# A minibinder for a cAMP-binding domain

The target is a Sphingobacteriaceae cAMP-binding domain, of the kind found in CRP and in regulatory subunits of cAMP-dependent protein kinases.

Target sequence: MSNQLISFLQLYKPIPEADQELISTEFEYKTFPEGSYLFEGMKVCTELFFICDGILRISLQQKEGRELTRYLLTQNQFCTLLNSFNHEVPAPEQIQAVCNVQVLVISKKNLMKLYQQLPYLKALIDEIIQELLMEKNQIRNAYLEMEPSLRYEEFINDQPDIALRVPLNDVASYLGVSPQLINRIRKQVDEQHLDEGIEF

The site spans helical surfaces around target Tyr152–Arg165 and Ile185–Leu194, plus the tail ending at Phe200. The binder has 83 residues in three helices.

Starting sequence: HPPTPDEKELIAEFKEAEEKNRKLHEFLKKPDYQKYRKVLYFLVIRIEQTKDVKKAIPQVKKLIPIIDLVKEKIEEHEAKKAQ

Folding the sequences together gives this model.
Amino acid sequence: MSNQLISFLQLYKPIPEADQELISTEFEYKTFPEGSYLFEGMKVCTELFFICDGILRISLQQKEGRELTRYLLTQNQFCTLLNSFNHEVPAPEQIQAVCNVQVLVISKKNLMKLYQQLPYLKALIDEIIQELLMEKNQIRNAYLEMEPSLRYEEFINDQPDIALRVPLNDVASYLGVSPQLINRIRKQVDEQHLDEGIEF
Amino acid sequence: HPPTPDEKELIAEFKEAEEKNRKLHEFLKKPDYQKYRKVLYFLVIRIEQTKDVKKAIPQVKKLIPIIDLVKEKIEEHEAKKAQ
């Protein structure tokens, strides 16, 4: 049922069997098809997601219909809008499935109830989310400090599973480059690739 | 010069990746699968540019499951086309 979440949490801390059952019962399995929204923005985000499979995008709608992709999140990662979730203020961001996604979800209300029963779990999940956010900010900032022409190759090498599953426009938004630049880079590779193939 | 233990591990990992890749080669030439070909190409090129065998082994090990994922995605796409 939610063995993937329990297996993941136990990488950090042994969890008693009774507590495992309680955690598993409170998280609900859901699926979202490609393109659908888990959270549409301008509301208070009241859910915490754990990604079992697929890619979620956290984005911000900017002026003139342009979107900024802040985060791309994949399996074994938590996803929420932390400021909105913790402080109960409206979030301008959206959460979207950029491919088919399977998640375990819990409401803030049920999570707080679970934390009352398992106080150590709050510290554990908060630490995991904080570490993830710091890591995601660091890697994205590193891309933004690179020459635009190098960002796509580095992204593929750092996060190839995400690169395979995210549409071009979302990659471009995430890397702060035009889709045309990525297409140019892909065309160069395509021409060389056809001549040589993928050989070792 | 016989290969070091690290070099033997790299060779074994490369042989595994090569066998998995051989079955995909003809599909990867098709326009439908350009994204997959490009991702695999960049991964292979980074490995080829890595001169330190100890650093190359993890890169090859990371490449192998990506080849498996590409295979799954191609099979899904081909199955949908057959419907």

All structures and binding outcomes here are computed rather than measured. Each design is compared with the working design, meaning the best so far. Replacements are always in the binder.

## The central helix and its neighbours

Problem: If you try Leu28→Val + Phe42→Asp, what do you anticipate for binding?

Solution: A predicted decline. Binder Phe42, on helix 2, lies against target Tyr152, Glu153, Ile156, Ile185 and Val189, while binder Leu28 only grazes the tail. The variant has no reliable pose. Burying a charge is a plausible cost, though neither replacement is tested alone.

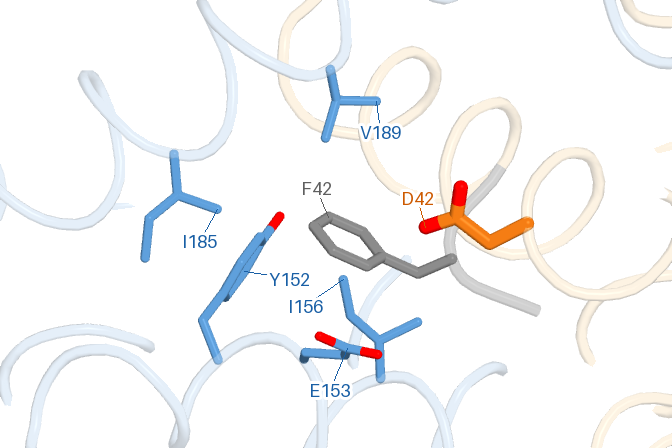
Phe42→Asp overlaid on the earlier pose, with the old side chain gray, the new orange, and target Tyr152, Glu153, Ile156, Ile185 and Val189 blue. Here and below, any dashes link polar atoms that lie close in one sampled model; the description keeps to bonds found in a majority of the models.

Problem: Is Arg46→Tyr + Leu63→Asp worth making?

Solution: Probably not; predicted binding falls sharply. Binder Arg46 forms salt bridges with target Glu153 and Glu154, and binder Leu63 touches target Phe200. The new arrangement is uncertain, but losing the positive charge and placing a carboxylate beside an aromatic ring could both hurt.

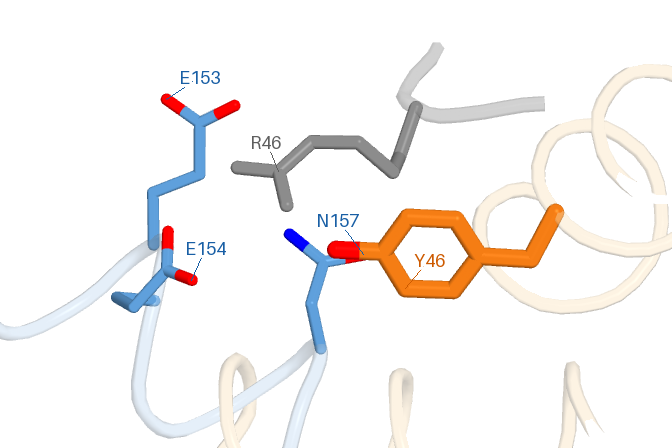
Arg46→Tyr overlaid on the earlier pose, beside target Glu153, Glu154 and Asn157.

Problem: Should you worry about Val44→Ile?

Solution: Yes, binding is predicted to worsen. Binder Val44 rests against target Phe200. Isoleucine's extra carbon may crowd the tail, although there is no dependable pose to confirm this.

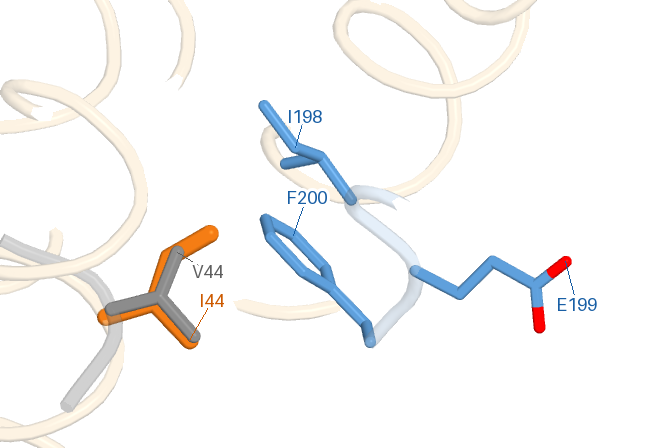
Val44→Ile beside target Ile198, Glu199 and Phe200.

Problem: With Gln34→Arg + Phe42→Tyr, is the complex more or less stable?

Solution: Less stable, by prediction. Binder Gln34 hydrogen-bonds to target Asp190, which arginine may disturb, while tyrosine adds a hydroxyl to a ring in largely nonpolar surroundings. The variant cannot be placed confidently, and either replacement could be responsible.

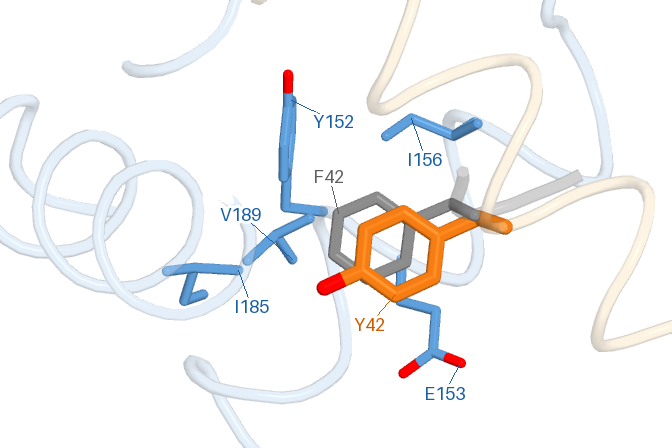
Phe42→Tyr among target Tyr152, Glu153, Ile156, Ile185 and Val189.

Problem: Tag Val39→Trp as better, worse or a tie.

Solution: Far worse in predicted binding. Binder Val39 nestles among target Ile156, Ala163 and Leu164. No trustworthy pose emerges for tryptophan, whose large ring probably cannot fit there.

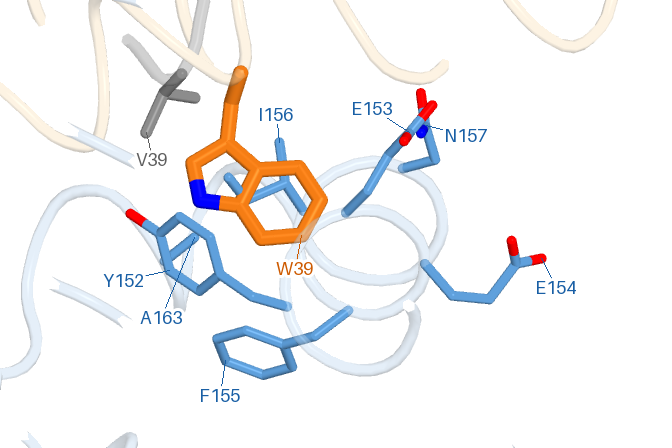
Val39→Trp overlaid on the earlier pose, near target Tyr152–Asn157 and Ala163.

Problem: What do you expect from Asn21→Leu + Lys35→Tyr?

Solution: A large predicted decline. Binder Asn21 and Lys35 hydrogen-bond to the target backbone at Ile198 and Leu164, respectively. Leucine's side chain cannot make such a bond, and tyrosine has a different reach. Either anchor may be lost, but the new geometry is unresolved. The starting sequence remains the working design.

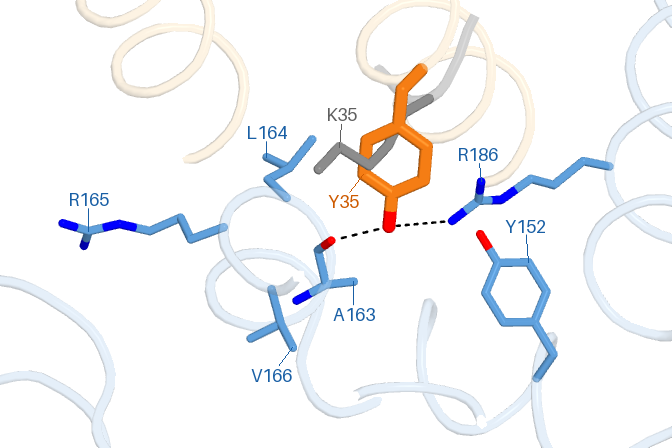
Lys35→Tyr near target Ala163, Leu164, Arg165, Val166 and Arg186.

## The charged edges

Problem: Is Ile45→Lys worth trying?

Solution: Probably, yes; a gain in binding is predicted. Binder Ile45, on helix 2, has no steady partner, whereas lysine forms a salt bridge with target Glu153. This pairing, with added packing from helix 3, seems to outweigh the lost hydrogen bond between binder Gln34 and target Asp190. The replacement is kept.

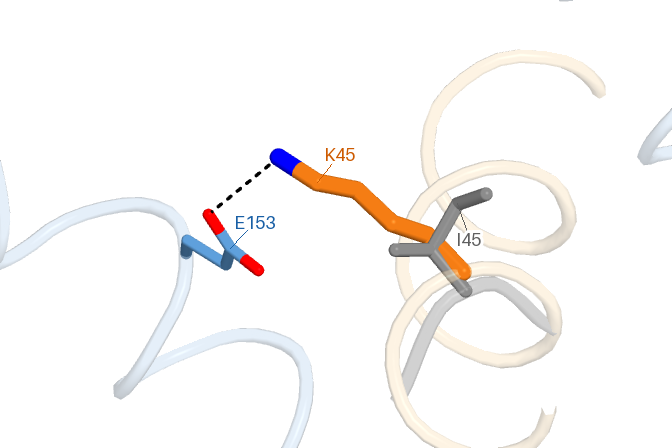
Ile45→Lys beside target Glu153.

Problem: Should you worry about Arg37→Ser + Lys73→Leu?

Solution: No, predicted binding improves greatly. Binder Lys73, on helix 3, sits near the similarly charged target Arg165. Leucine keeps that contact without the charge and also reaches target Leu164, while binder position 37 touches target Ile198 before and after. Relief of repulsion is a likely explanation, though the replacements are not separated. Both join the working design.

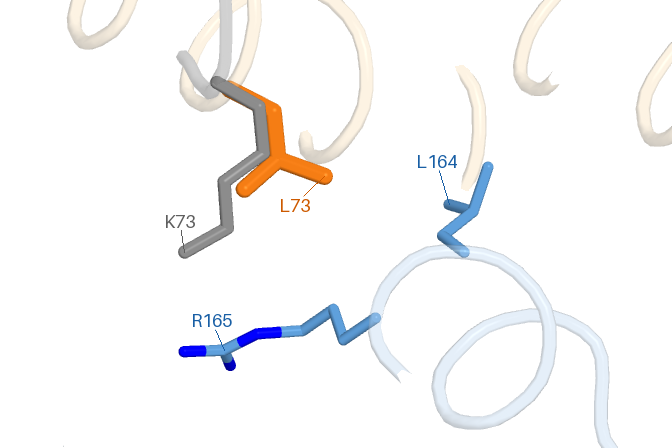
Lys73→Leu beside target Leu164 and Arg165.

Problem: Does Arg46→Leu make the complex more or less stable?

Solution: Much less stable, as modelled. Leucine still touches target Asn157 but gives up the salt bridges to Glu153 and Glu154, and some packing elsewhere disappears. This acidic patch appears to need a positive partner.

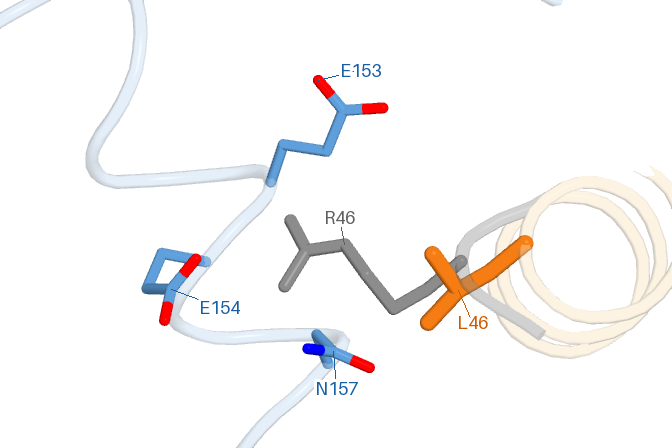
Arg46→Leu beside target Glu153, Glu154 and Asn157.

## The target's tail and the helix before it

Problem: Is Phe14→Ile better, worse or a tie?

Solution: A predicted tie, so it is not kept. Either side chain on helix 1 meets target Phe200, although binder Asn21 loses touch with that residue. An aromatic ring seems unnecessary at binder position 14.

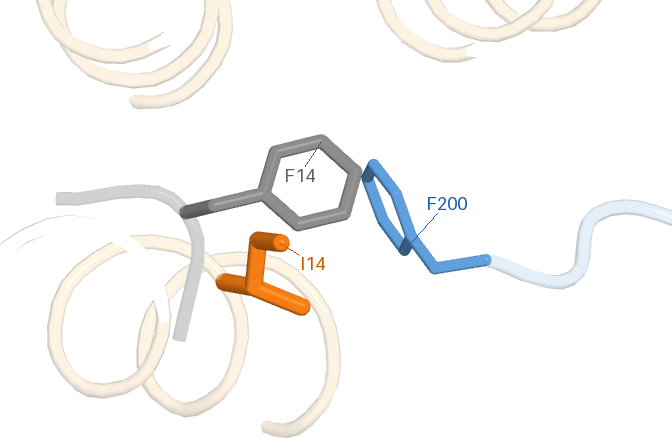
Phe14→Ile beside target Phe200.

Problem: If you try Phe14→Lys + Lys38→Thr, what happens to binding?

Solution: A predicted improvement. Binder Lys14 still lies against target Phe200, whose backbone gains a hydrogen bond from binder Glu18. On helix 2, threonine stays against target Arg186 but loses lysine's contact with Val189 and salt bridge to Asp190. Removing a positive charge beside that arginine may compensate, but neither replacement can take sole credit. Both are carried forward.

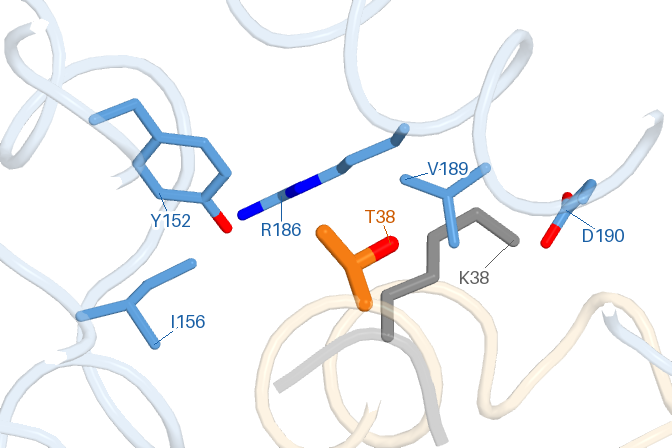
Lys38→Thr near target Arg186, Val189 and Asp190.

Problem: Is Tyr41→His worthwhile?

Solution: Not for binding; little change is expected. The smaller ring on helix 2 preserves contact with target Val189 and His193. Binder His25 gains a hydrogen bond to the backbone of target Asp195, without evident benefit. The working design stands.

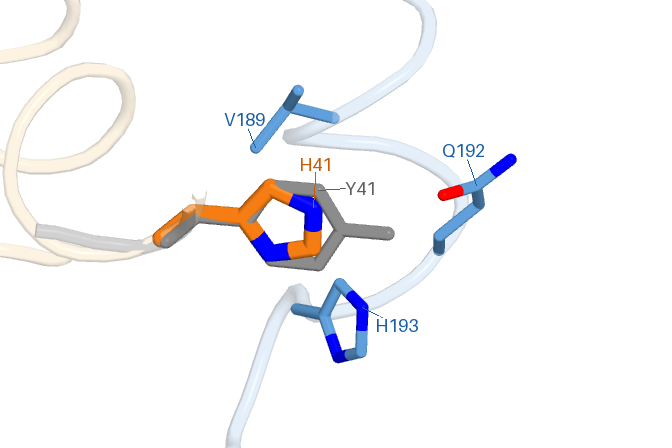
Tyr41→His beside target Val189, Gln192 and His193.

Problem: Should you worry about Tyr36→Arg + Tyr41→Trp?

Solution: No, predicted binding hardly moves. Arginine maintains contact with target Leu164, while tryptophan keeps target Val189 and trades His193 for Gln192 and Leu194. Binder His25 gains hydrogen bonds to the tail as binder Lys35 loses its bond to target Leu164, so the effects may cancel. Neither replacement is kept.

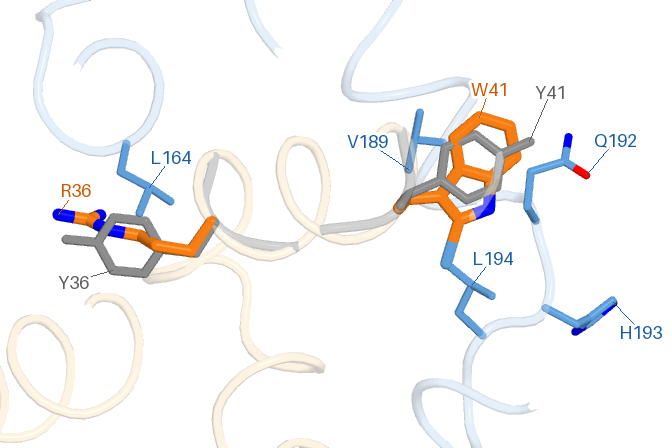
Tyr36→Arg + Tyr41→Trp with target Leu164, Val189, Gln192, His193 and Leu194.

Problem: With Val44→Leu + Leu73→Trp, does the complex gain or lose stability?

Solution: It is predicted to lose a great deal. The larger side chains keep their target partners, Ile198 and Phe200 for leucine and Leu164 and Arg165 for tryptophan. However, binder Leu69 loses contact with target Asp161 and Leu164, suggesting that bulk at one or both positions pushes the surfaces apart.

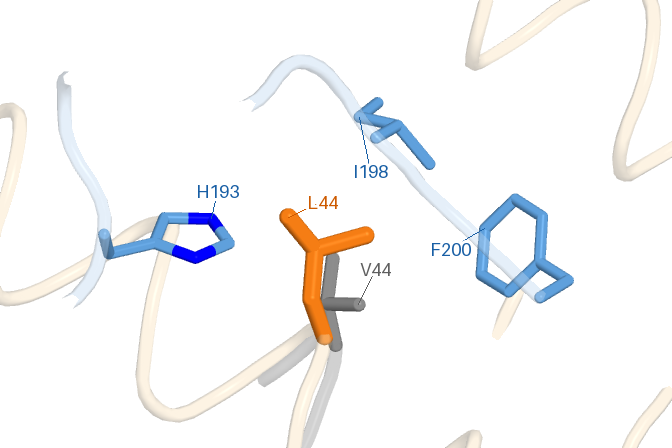
Val44→Leu near target His193, Ile198 and Phe200.

Problem: Tag Glu18→Arg + Tyr41→Ala as better, worse or a tie.

Solution: A tie in predicted binding. Binder Glu18 lies along target Ile198–Phe200 and hydrogen-bonds to the backbone, whereas arginine only brushes that stretch. Alanine scarcely reaches target Val189 and His193, and binder Arg46 loses its bridge to target Glu153. Binder Thr38 picks up target Val189, but the contacts do not explain why so much loss is tolerated. Neither replacement is kept.

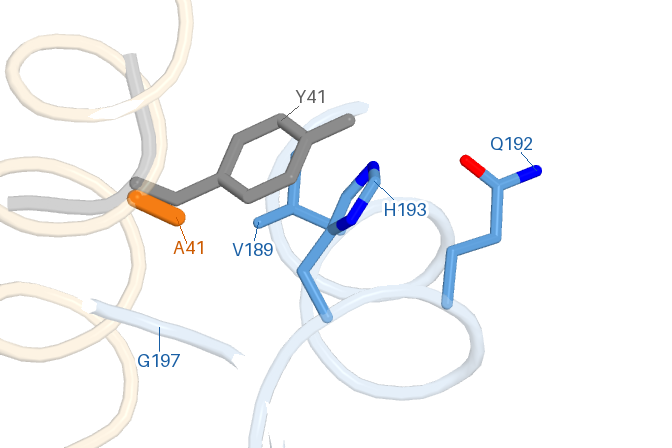
Tyr41→Ala near target Val189, Gln192, His193 and Gly197.

## The whole interface

The best design carries Phe14→Lys + Arg37→Ser + Lys38→Thr + Ile45→Lys + Lys73→Leu. It is predicted to bind far better than the start, with a confidently modelled interface.

Final sequence: HPPTPDEKELIAEKKEAEEKNRKLHEFLKKPDYQKYSTVLYFLVKRIEQTKDVKKAIPQVKKLIPIIDLVKELIEEHEAKKAQ

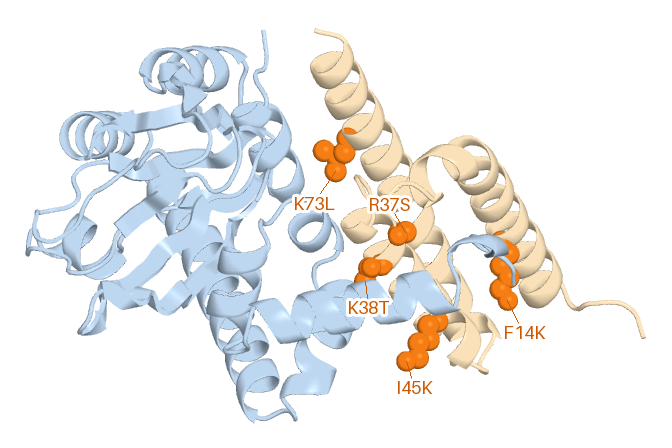
The final complex, with the target pale blue, the binder pale orange and side chains that differ from the start as orange spheres.

The predictions favor a closely fitted nonpolar core on binder helix 2: Val39 and Phe42 around target Ile156, and Val44 against target Ile198 and Phe200. They also favor positive side chains at binder positions 45 and 46, facing the patch formed by target Glu153 and Glu154. Paired replacements suggest uncharged residues at binder positions 38 and 73, beside target Arg186 and Arg165, while binder positions 14 and 41 tolerate variety.

In the binder, the predictions argue against enlarging Val39 or Val44 and against removing the charge of Arg46. Less certainly, because these replacements come in pairs, they discourage making Phe42 or Leu63 more polar, enlarging Leu73, or giving up the hydrogen bonds that Asn21 and Lys35 can make to the target's backbone.